# Nanobody design against an archaeal signal transduction protein

The target is a signal transduction protein from Archaea, possibly just one domain of it: MKVGEVMTKNVITLRPDMTVKEAMEILVKNNIGGAPVTVNGKLVGIVTQRDLLSYLDMAYKRQGWIFIPTPFDIIEVPKLTALPYEKFTEIYEKFGQERIENVMQKKVYFVEPDDDIEDAIQLLGKAKVNRLPVVDKDKNVVGIITRGDILRALAGYKEKK

The starting nanobody, numbered sequentially along its chain: QVQLQESGGGLVQAGGSLRLSCAASGSISSFYFMGWYRQAPGKQRELVAAIIGGDYTDYANSVKGRFTISRDNAANTVYLQMNSLKPEDTAVYYCNVDRESSVYPGYDYWGQGTQVTVSS

Co-folded model of the target and the binder:
Amino acid sequence: MKVGEVMTKNVITLRPDMTVKEAMEILVKNNIGGAPVTVNGKLVGIVTQRDLLSYLDMAYKRQGWIFIPTPFDIIEVPKLTALPYEKFTEIYEKFGQERIENVMQKKVYFVEPDDDIEDAIQLLGKAKVNRLPVVDKDKNVVGIITRGDILRALAGYKEKK
Amino acid sequence: QVQLQESGGGLVQAGGSLRLSCAASGSISSFYFMGWYRQAPGKQRELVAAIIGGDYTDYANSVKGRFTISRDNAANTVYLQMNSLKPEDTAVYYCNVDRESSVYPGYDYWGQGTQVTVSS
């Protein structure tokens, strides 16, 4: 199986000049954990919900984390009880105004449509990521391949015509 | 294997200019990421400027408007034009290239660095 046969072709992408707030809204609205960042179709970065939350933790400089379990996940949020409410609001708003270009991962692992899915599986493991942009030889984003895409393909082999 | 050689560092007065060069050995015509990092004594290495995806340029806020990254594809060379230099720009500058993919895993190469010293 080739990456191009398994990948999601309708890719949600972000721009470097977007704010973190805008990017978070897009990720939440589309129920995705991350998206490629593109300029004129070319891959320049990737943003994930995990990266955004890790950036917020660094901004608080070891304020600590509060773990909030849900039926589906454990949500980690910065421990904010040591700050006045006004300070928390100021820090949170400033984080939301950051540009994606300042928080995105700029060295991005990717695959090409003609790569074997076995190579994508190995790279997902090596990079410890849940998704890989799929780019052509000119670095234009043509898809995204996730662990879920691979699992669906292996479980069903191919979608019925 | 790719080897990187930086040049163009040195001592310059505040307000001056330097141009750093990073010459690559061998063919690296399809770089995803090409960048300059710097490390001042006692500080962490930081990204200063990068060309990503062939044409997108990215700069640290501290150098925007003063530094310009560029590439000469025929010479396999990356440049950093540094204008209006400040004492805070004093550091060892490192060239880095990266094209991590399933085809070229582990191509994250660094030069040995070139010293830039800006006197007040």
């Amino acid at each position: 199986m080739k990456v191009g046969e398994v990948m999601t072709k309708n890719v949600i992408t972000l721009r470097p000049d977007m704010t973190v707030k805008e990017a978070m809204e897009i990720l939440v609205k589309n129920n995705i954990g991350g998206a490629p960042v593109t300029v004129n179709g070319k891959l320049v970065g990737i943003v994930t919900q995990r990266d955004l939350l890790s950036y917020l933790d660094m901004a608080y400089k070891r304020q600590g984390w509060i773990f909030i379990p849900t039926p589906f996940d454990i949500i980690e949020v910065p421990k904010l009880t040591a700050l006045p409410y006004e300070k928390f609001t100021e820090i949170y708003e400033k984080f939301g105004q950051e540009r994606i270009e300042n928080v995105m991962q700029k060295k991005v692992y990717f695959v090409e449509p003609d790569d074997d899915i076995e190579d994508a599986i190995q790279l997902l493991g090596k990079a410890k990521v849940n998704r890989l942009p799929v780019v052509d030889k000119d670095k234009n984003v043509v898809g995204i391949i996730t662990r879920g895409d691979i699992l669906r393909a292996l479980a069903g082999y191919k979608e019925k015509k | 294997q790719v080897q990187l050689q930086e040049s163009g560092g040195g001592l310059v007065q505040a307000g001056g200019s330097l141009r750093l060069s990073c010459a690559a050995s061998g063919s690296i015509s399809s770089f995803y990421f090409m960048g300059w990092y710097r490390q001042a004594p006692g500080k962490q290495r930081e990204l200063v400027a990068a060309i990503i995806g062939g044409d997108y340029t990215d700069y640290a806020n501290s150098v925007k408007g003063r530094f310009t990254i560029s590439r000469d594809n025929a010479a396999n060379t990356v440049y950093l034009q540094m204008n209006s230099l400040k004492p805070e720009d004093t550091a060892v500058y490192y060239c880095n290239v990266d094209r991590e993919s399933s085809v070229y895993p582990g191509y994250d190469y660094w030069g040995q660095g070139t010293q830039v010293t800006v006197s007040s």

All structures and binding effects described here come from prediction, and none has been measured.

1. What happens when the starting nanobody, the first template, receives F33->Q and G53->T? The modelled interface deteriorates sharply, and the mutant has no reliable pose. In the template, F33 of CDR1 lies against target K106 and K107, while G53 of CDR2 grazes target K42 and L43. Losing an aromatic surface for the lysine chains or crowding position 53 could each be responsible.

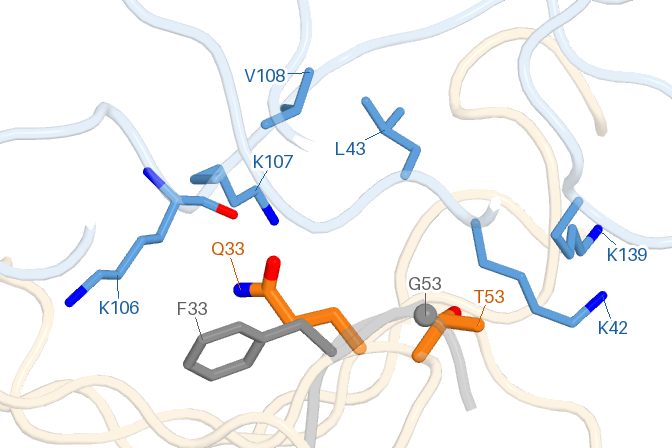
Binder G53->T and F33->Q near target K42, L43, K106 and K107, with old side chains in gray, new ones in orange and target residues in blue. Throughout, dashed lines are the polar contacts of just the one model drawn; some don't hold up in repeat predictions, and the text doesn't count them.

2. How does D58->P in CDR2 fare? It is predicted to be very harmful, leaving no dependable docking. Binder D58 rests on target K106 and forms a salt bridge with it, though it also sits near the like charge of target E101. Proline gives up that bridge and restricts the backbone, a cost this particular template apparently cannot absorb.

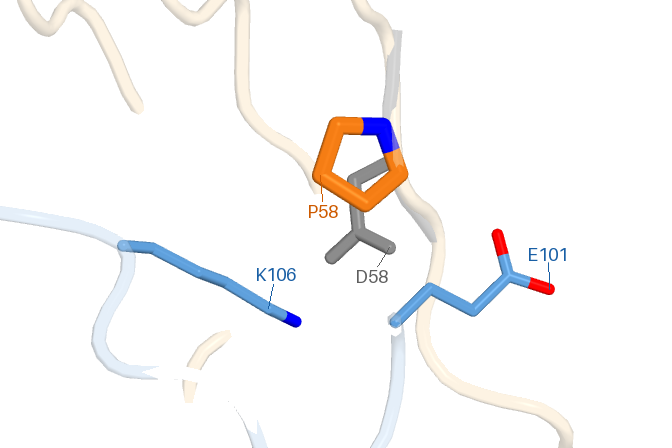
Binder D58->P, overlaid on the template's pose, beside target E101 and K106.

3. What does S101->Q do in CDR3? It is expected to hurt badly, and the binder can no longer be placed with confidence. Binder S101 only brushes target F110 and L123, so lost contacts hardly explain the result. A longer polar side chain may fit poorly beside these hydrophobic residues.

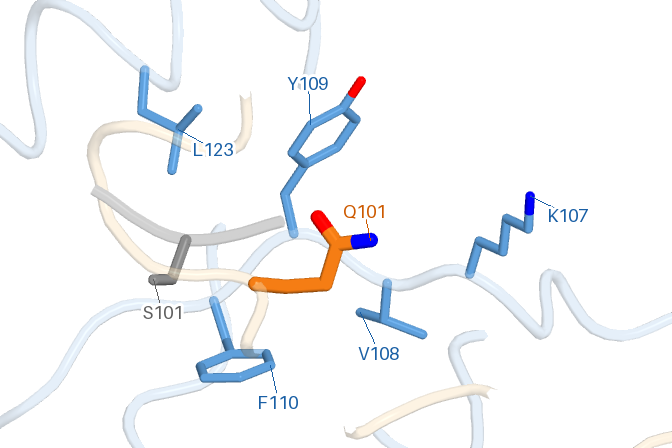
Binder S101->Q near target Y109, F110 and L123.

4. What follows from combining I52->E with S102->N? The pair is predicted to be severely damaging, with no convincing pose. Binder I52 in CDR2 packs against target V44 and K106, and S102 in CDR3 hydrogen-bonds to target D115. Glutamate might pair with the lysine but would put a charge against valine, while asparagine changes the reach of the hydrogen bond. Their effects cannot be separated.

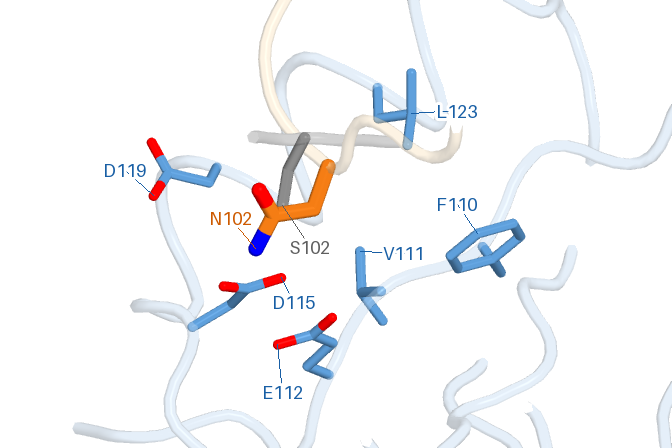
Binder S102->N, overlaid on the template's pose, near target F110, E112, D115 and D119.

5. What is the effect of Y32->F in CDR1? The modelled interface deteriorates drastically, and the pose becomes uncertain. Binder Y32 packs against target L43, K107, V108 and F110 and hydrogen-bonds to the backbone of target V44 and K106. Phenylalanine keeps the ring and lacks only the hydroxyl, which suggests that bonding to the backbone anchors the ring among its largely nonpolar neighbours.

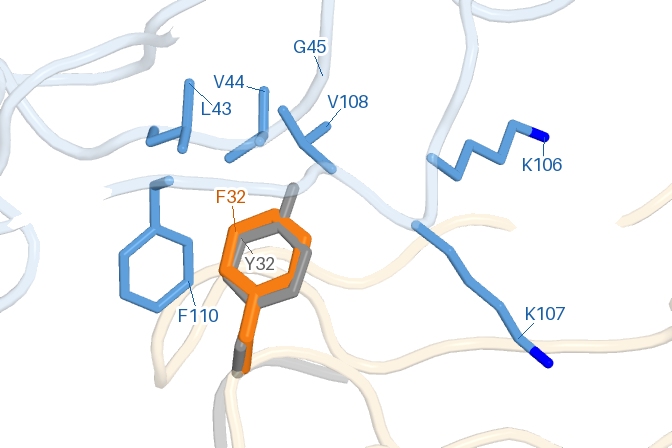
Binder Y32->F, overlaid on the template's pose, among target L43, V44, K106, V108 and F110.

6. How does the design respond to V103->S in CDR3? The replacement is predicted to be helpful, and this mutant becomes the template. Binder V103 has no consistent contact, whereas serine hydrogen-bonds to target D115, and neighbouring binder S102 now rests against target D119. A small hydroxyl-bearing side chain probably suits this acidic patch better than a hydrophobic one.

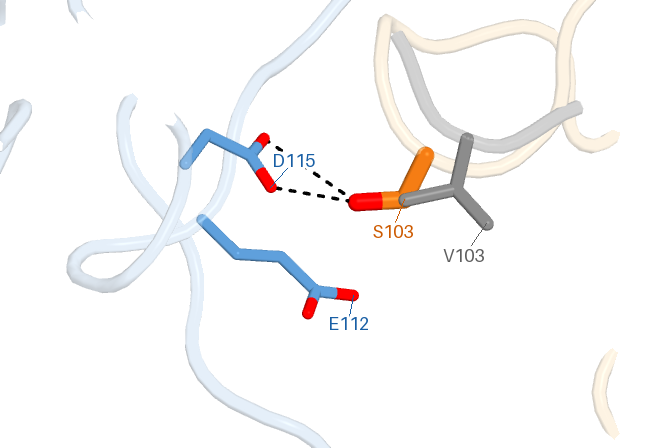
Binder V103->S beside target E112 and D115.

7. What comes of Y32->D, G53->V and Y56->Q together? They are expected to hurt greatly, and no trustworthy pose emerges. The binder loses the Y32 ring and its bonds to the target backbone, and gains a branched side chain beside target K42 and L43. It also loses Y56 of CDR2, which covers target P16, V39 and V44 and hydrogen-bonds to target E101. Given mutant 5, losing Y32 could be enough by itself.

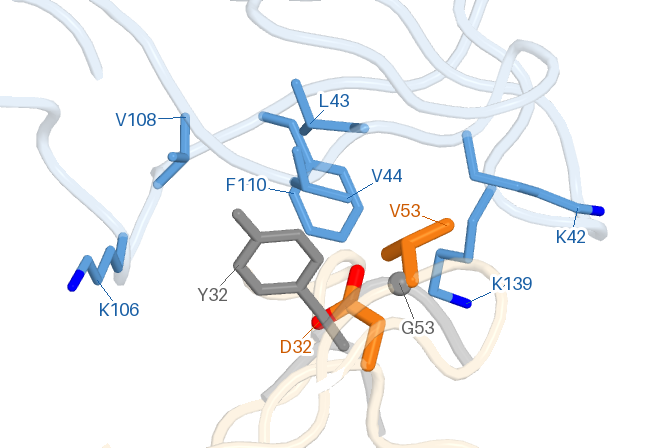
Binder Y32->D and G53->V, overlaid on the template's pose, near target K42, L43, V44, K106 and F110.

8. What does Y104->W in CDR3 bring? It is predicted to be harmful, so the template stays. Binder Y104 just reaches target E112, and tryptophan finds no stable partner. Elsewhere, binder Y32 loses its packing on target V44 and its bond to the backbone of target G45, and binder R99 loses a salt bridge with target E112. In this version of the loop, the larger ring may disturb other contacts without adding its own.

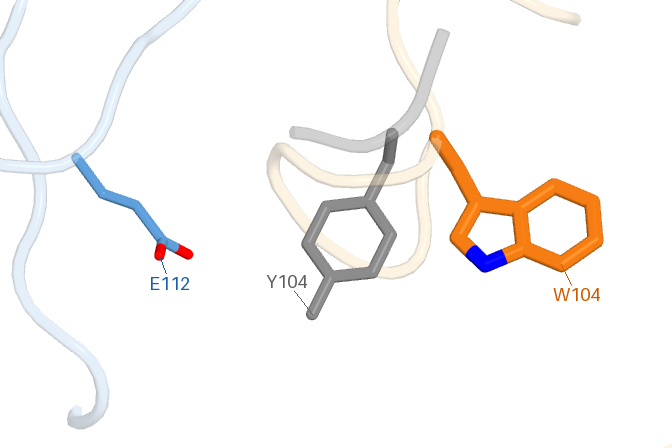
Binder Y104->W near target E112.

9. How does G53->S turn out? The modelled interface improves, and serine is carried forward. Where binder G53 only skims target K42 and L43, serine hydrogen-bonds to the backbone of L43, in a target strand, and packs against target K139. An unfavorable approach between binder R99 and target K139, both positive, also disappears. Serine seems small enough to fit while offering the strand a polar partner.

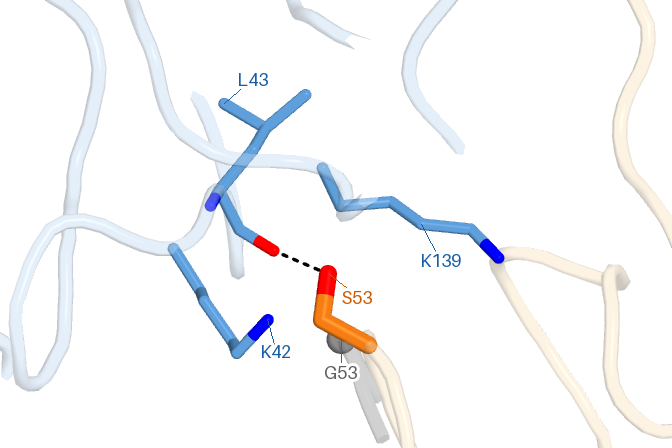
Binder G53->S beside target K42, L43 and K139.

10. What happens when D58->P is paired with S101->G? The combination is predicted to be advantageous and becomes the template. Binder P58 keeps the packing on target K106 without the salt bridge, and G101 only lightly touches target Y109, F110 and L123. Binder Y37 and E100 gain packing on target K107 and F110 respectively, while binder F33 leaves target K106 and binder D98 loses its packing and salt bridge with target K107. Proline was very harmful in mutant 2, so glycine's flexibility or the serines adopted since may accommodate it. Neither replacement can claim the gain alone.

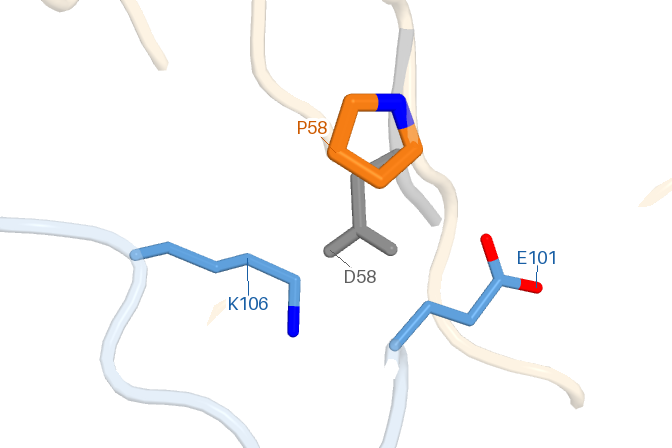
Binder D58->P beside target E101 and K106.

11. What is the result of S53->L? It is predicted to be highly damaging, and the binder finds no secure placement. Binder S53 fits against target K42 and K139 and bonds to the backbone of target L43. Leucine has no hydroxyl and is probably too bulky here, since even glycine, with no side chain, supports a pose.

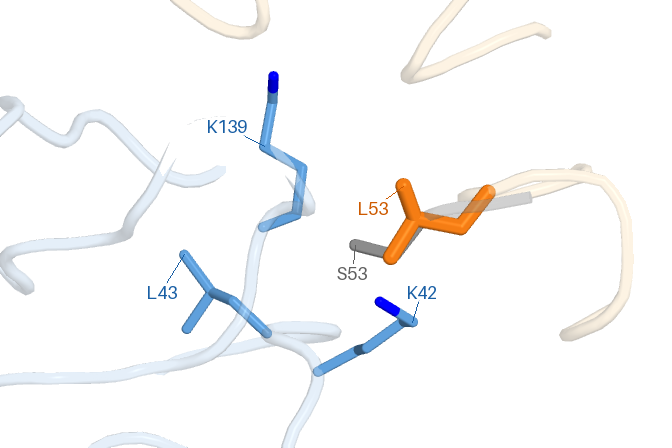
Binder S53->L among target K42, L43 and K139.

12. What difference does Y104->F make? It is predicted to be harmless but brings no clear gain, so the template keeps tyrosine. Neither ring holds a lasting contact with the target, although binder L47 in the framework picks up packing on target K106. Unlike the hydroxyl of binder Y32, this one appears dispensable.

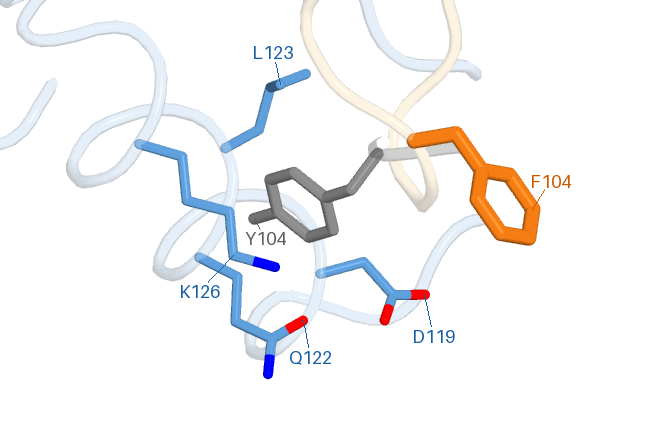
Binder Y104->F near target D119, Q122, L123 and K126.

13. How do Y32->R, S102->I and Y104->M perform together? The modelled interface deteriorates steeply, with no credible pose. Arginine puts a flexible, charged chain where binder Y32 packs against target L43, V44, V108 and F110 and bonds to the backbone. Binder S102 has only glancing contact with target F110, D115 and L123, and Y104 has no regular partner. Position 32 is therefore the likeliest cause, though the others may contribute.

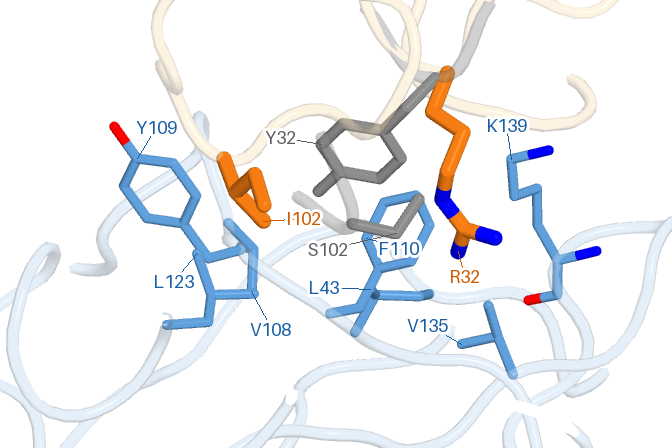
Binder Y32->R and S102->I, overlaid on the template's pose, near target L43, V108, F110 and L123.

14. What do S30->P, I52->V and D98->R do as a group? They are expected to hurt severely, leaving the binding pose unresolved. Binder S30 in CDR1 makes a backbone hydrogen bond to target K139, which proline could distort. Valine shortens the side chain that binder I52 lays against target V44 and K106, and arginine brings a positive charge to CDR3 where D98 grazes target K107. Any of these could matter.

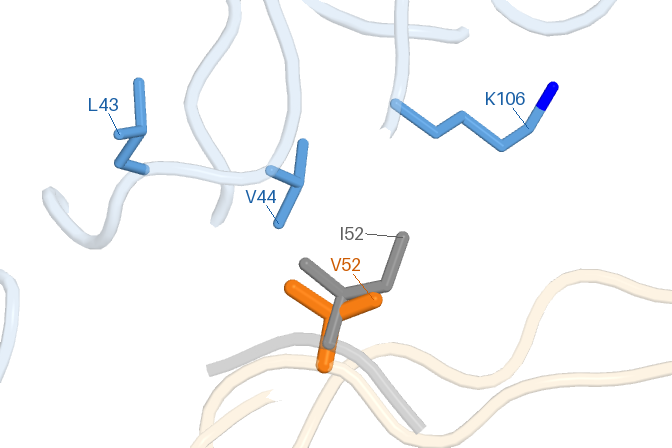
Binder I52->V, overlaid on the template's pose, beside target L43, V44 and K106.

15. What about S30->K, E100->G and Y104->W in combination? They are expected to help, and all three enter the template. Binder K30 keeps the backbone bond to target K139. Glycine at 100 gives up most of the packing on target F110 but removes a negative charge near target E112. Binder W104, unlike in mutant 8, settles against target Y109 and the helix residues L123 and K126. Binder L47 also gains packing on target K106, as do binder Y56 and P58 on target E101. Less repulsion and a more flexible CDR3 may explain the gain, but this mutant isolates no single replacement.

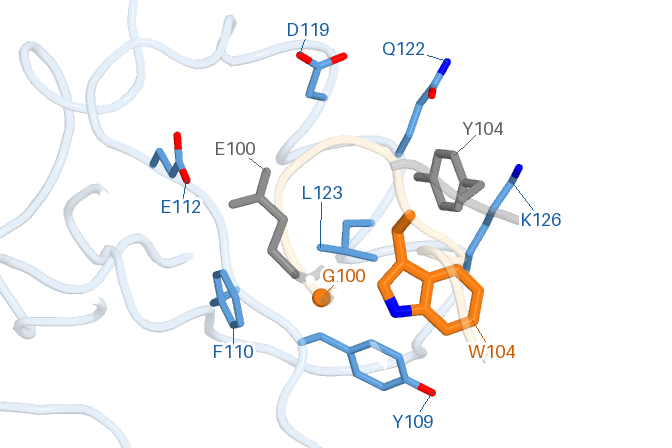
Binder Y104->W and E100->G near target Y109, F110, E112, L123 and K126.

16. What follows from Y32->V, S53->Q and G101->V? The set is predicted to be very harmful, and no firm pose remains. Valine at 32 can match neither tyrosine's reach to target L43, V108 and F110 nor its hydrogen bonding. Glutamine enlarges binder position 53 beside target K42 and K139, and valine at 101 adds bulk near target F110 and L123. Each position has already proved sensitive to a lone replacement, so the blame may be shared.

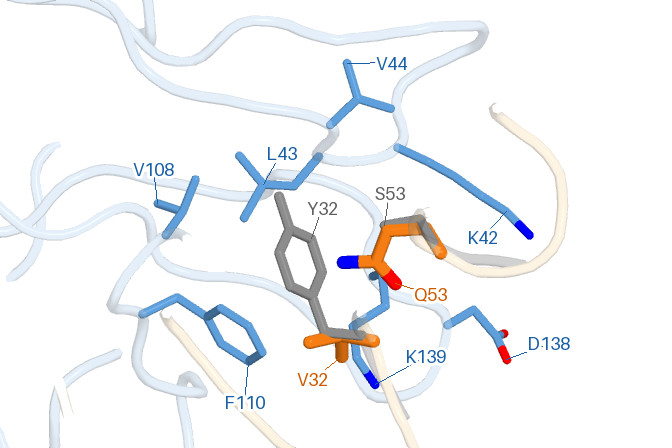
Binder Y32->V and S53->Q, overlaid on the template's pose, near target K42, L43, V108, F110 and K139.

17. What does W104->Y do in this template? It is predicted to be tolerated, with essentially no change, and tryptophan stays. Tyrosine also packs against target Y109 and K126, trading target L123 for A127. Either ring seems to serve, which suggests that the gain in mutant 15 owes more to S30->K, E100->G or both than to tryptophan.

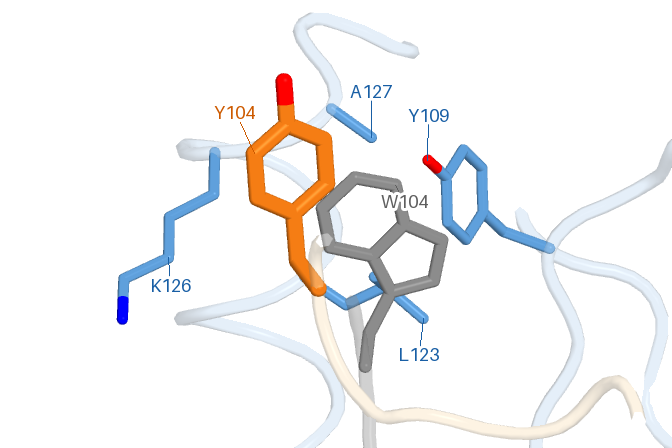
Binder W104->Y against target Y109, L123, K126 and A127.

The best design overall is mutant 15, which carries S30->K, G53->S, D58->P, E100->G, S101->G, V103->S and Y104->W. Its modelled interface is confidently placed and greatly improved over the start.

Its sequence is: QVQLQESGGGLVQAGGSLRLSCAASGSISKFYFMGWYRQAPGKQRELVAAIISGDYTPYANSVKGRFTISRDNAANTVYLQMNSLKPEDTAVYYCNVDRGGSSWPGYDYWGQGTQVTVSS

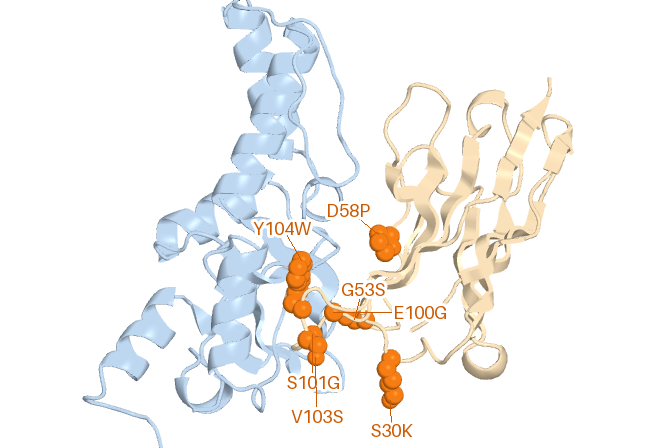
The whole final complex, with the target in pale blue, the binder in pale orange and side chains that differ from the start as orange spheres.

The predictions favor, above all, tyrosine at binder position 32, with its ring against target L43, V108 and F110 and hydrogen bonds to the backbone of target V44 and K106. Nearby they favor a small polar serine at 53, bonding to the backbone of target L43. Binder I52 and Y56 supply hydrophobic packing around target V44, although neither is tested alone.

The target's lysines receive both packing and polar partners in the final model. Target K107 meets binder F33 and Y37, a hydrogen bond from binder N96 and a salt bridge from binder D108. Target K106 meets binder L47, I52 and P58. Target E101, in turn, pairs with binder Y56 and K64.

In CDR3, the predictions favor small residues from 100 to 103, with serine available to the acidic patch around target D115, followed by tryptophan or tyrosine at 104 against target Y109 and K126. They disfavor losing the hydroxyl at 32 and placing large side chains at 53 or 101. Proline at 58 and tryptophan at 104 depend on their surroundings: each is predicted to hurt alone in an earlier template, yet both belong to the best design.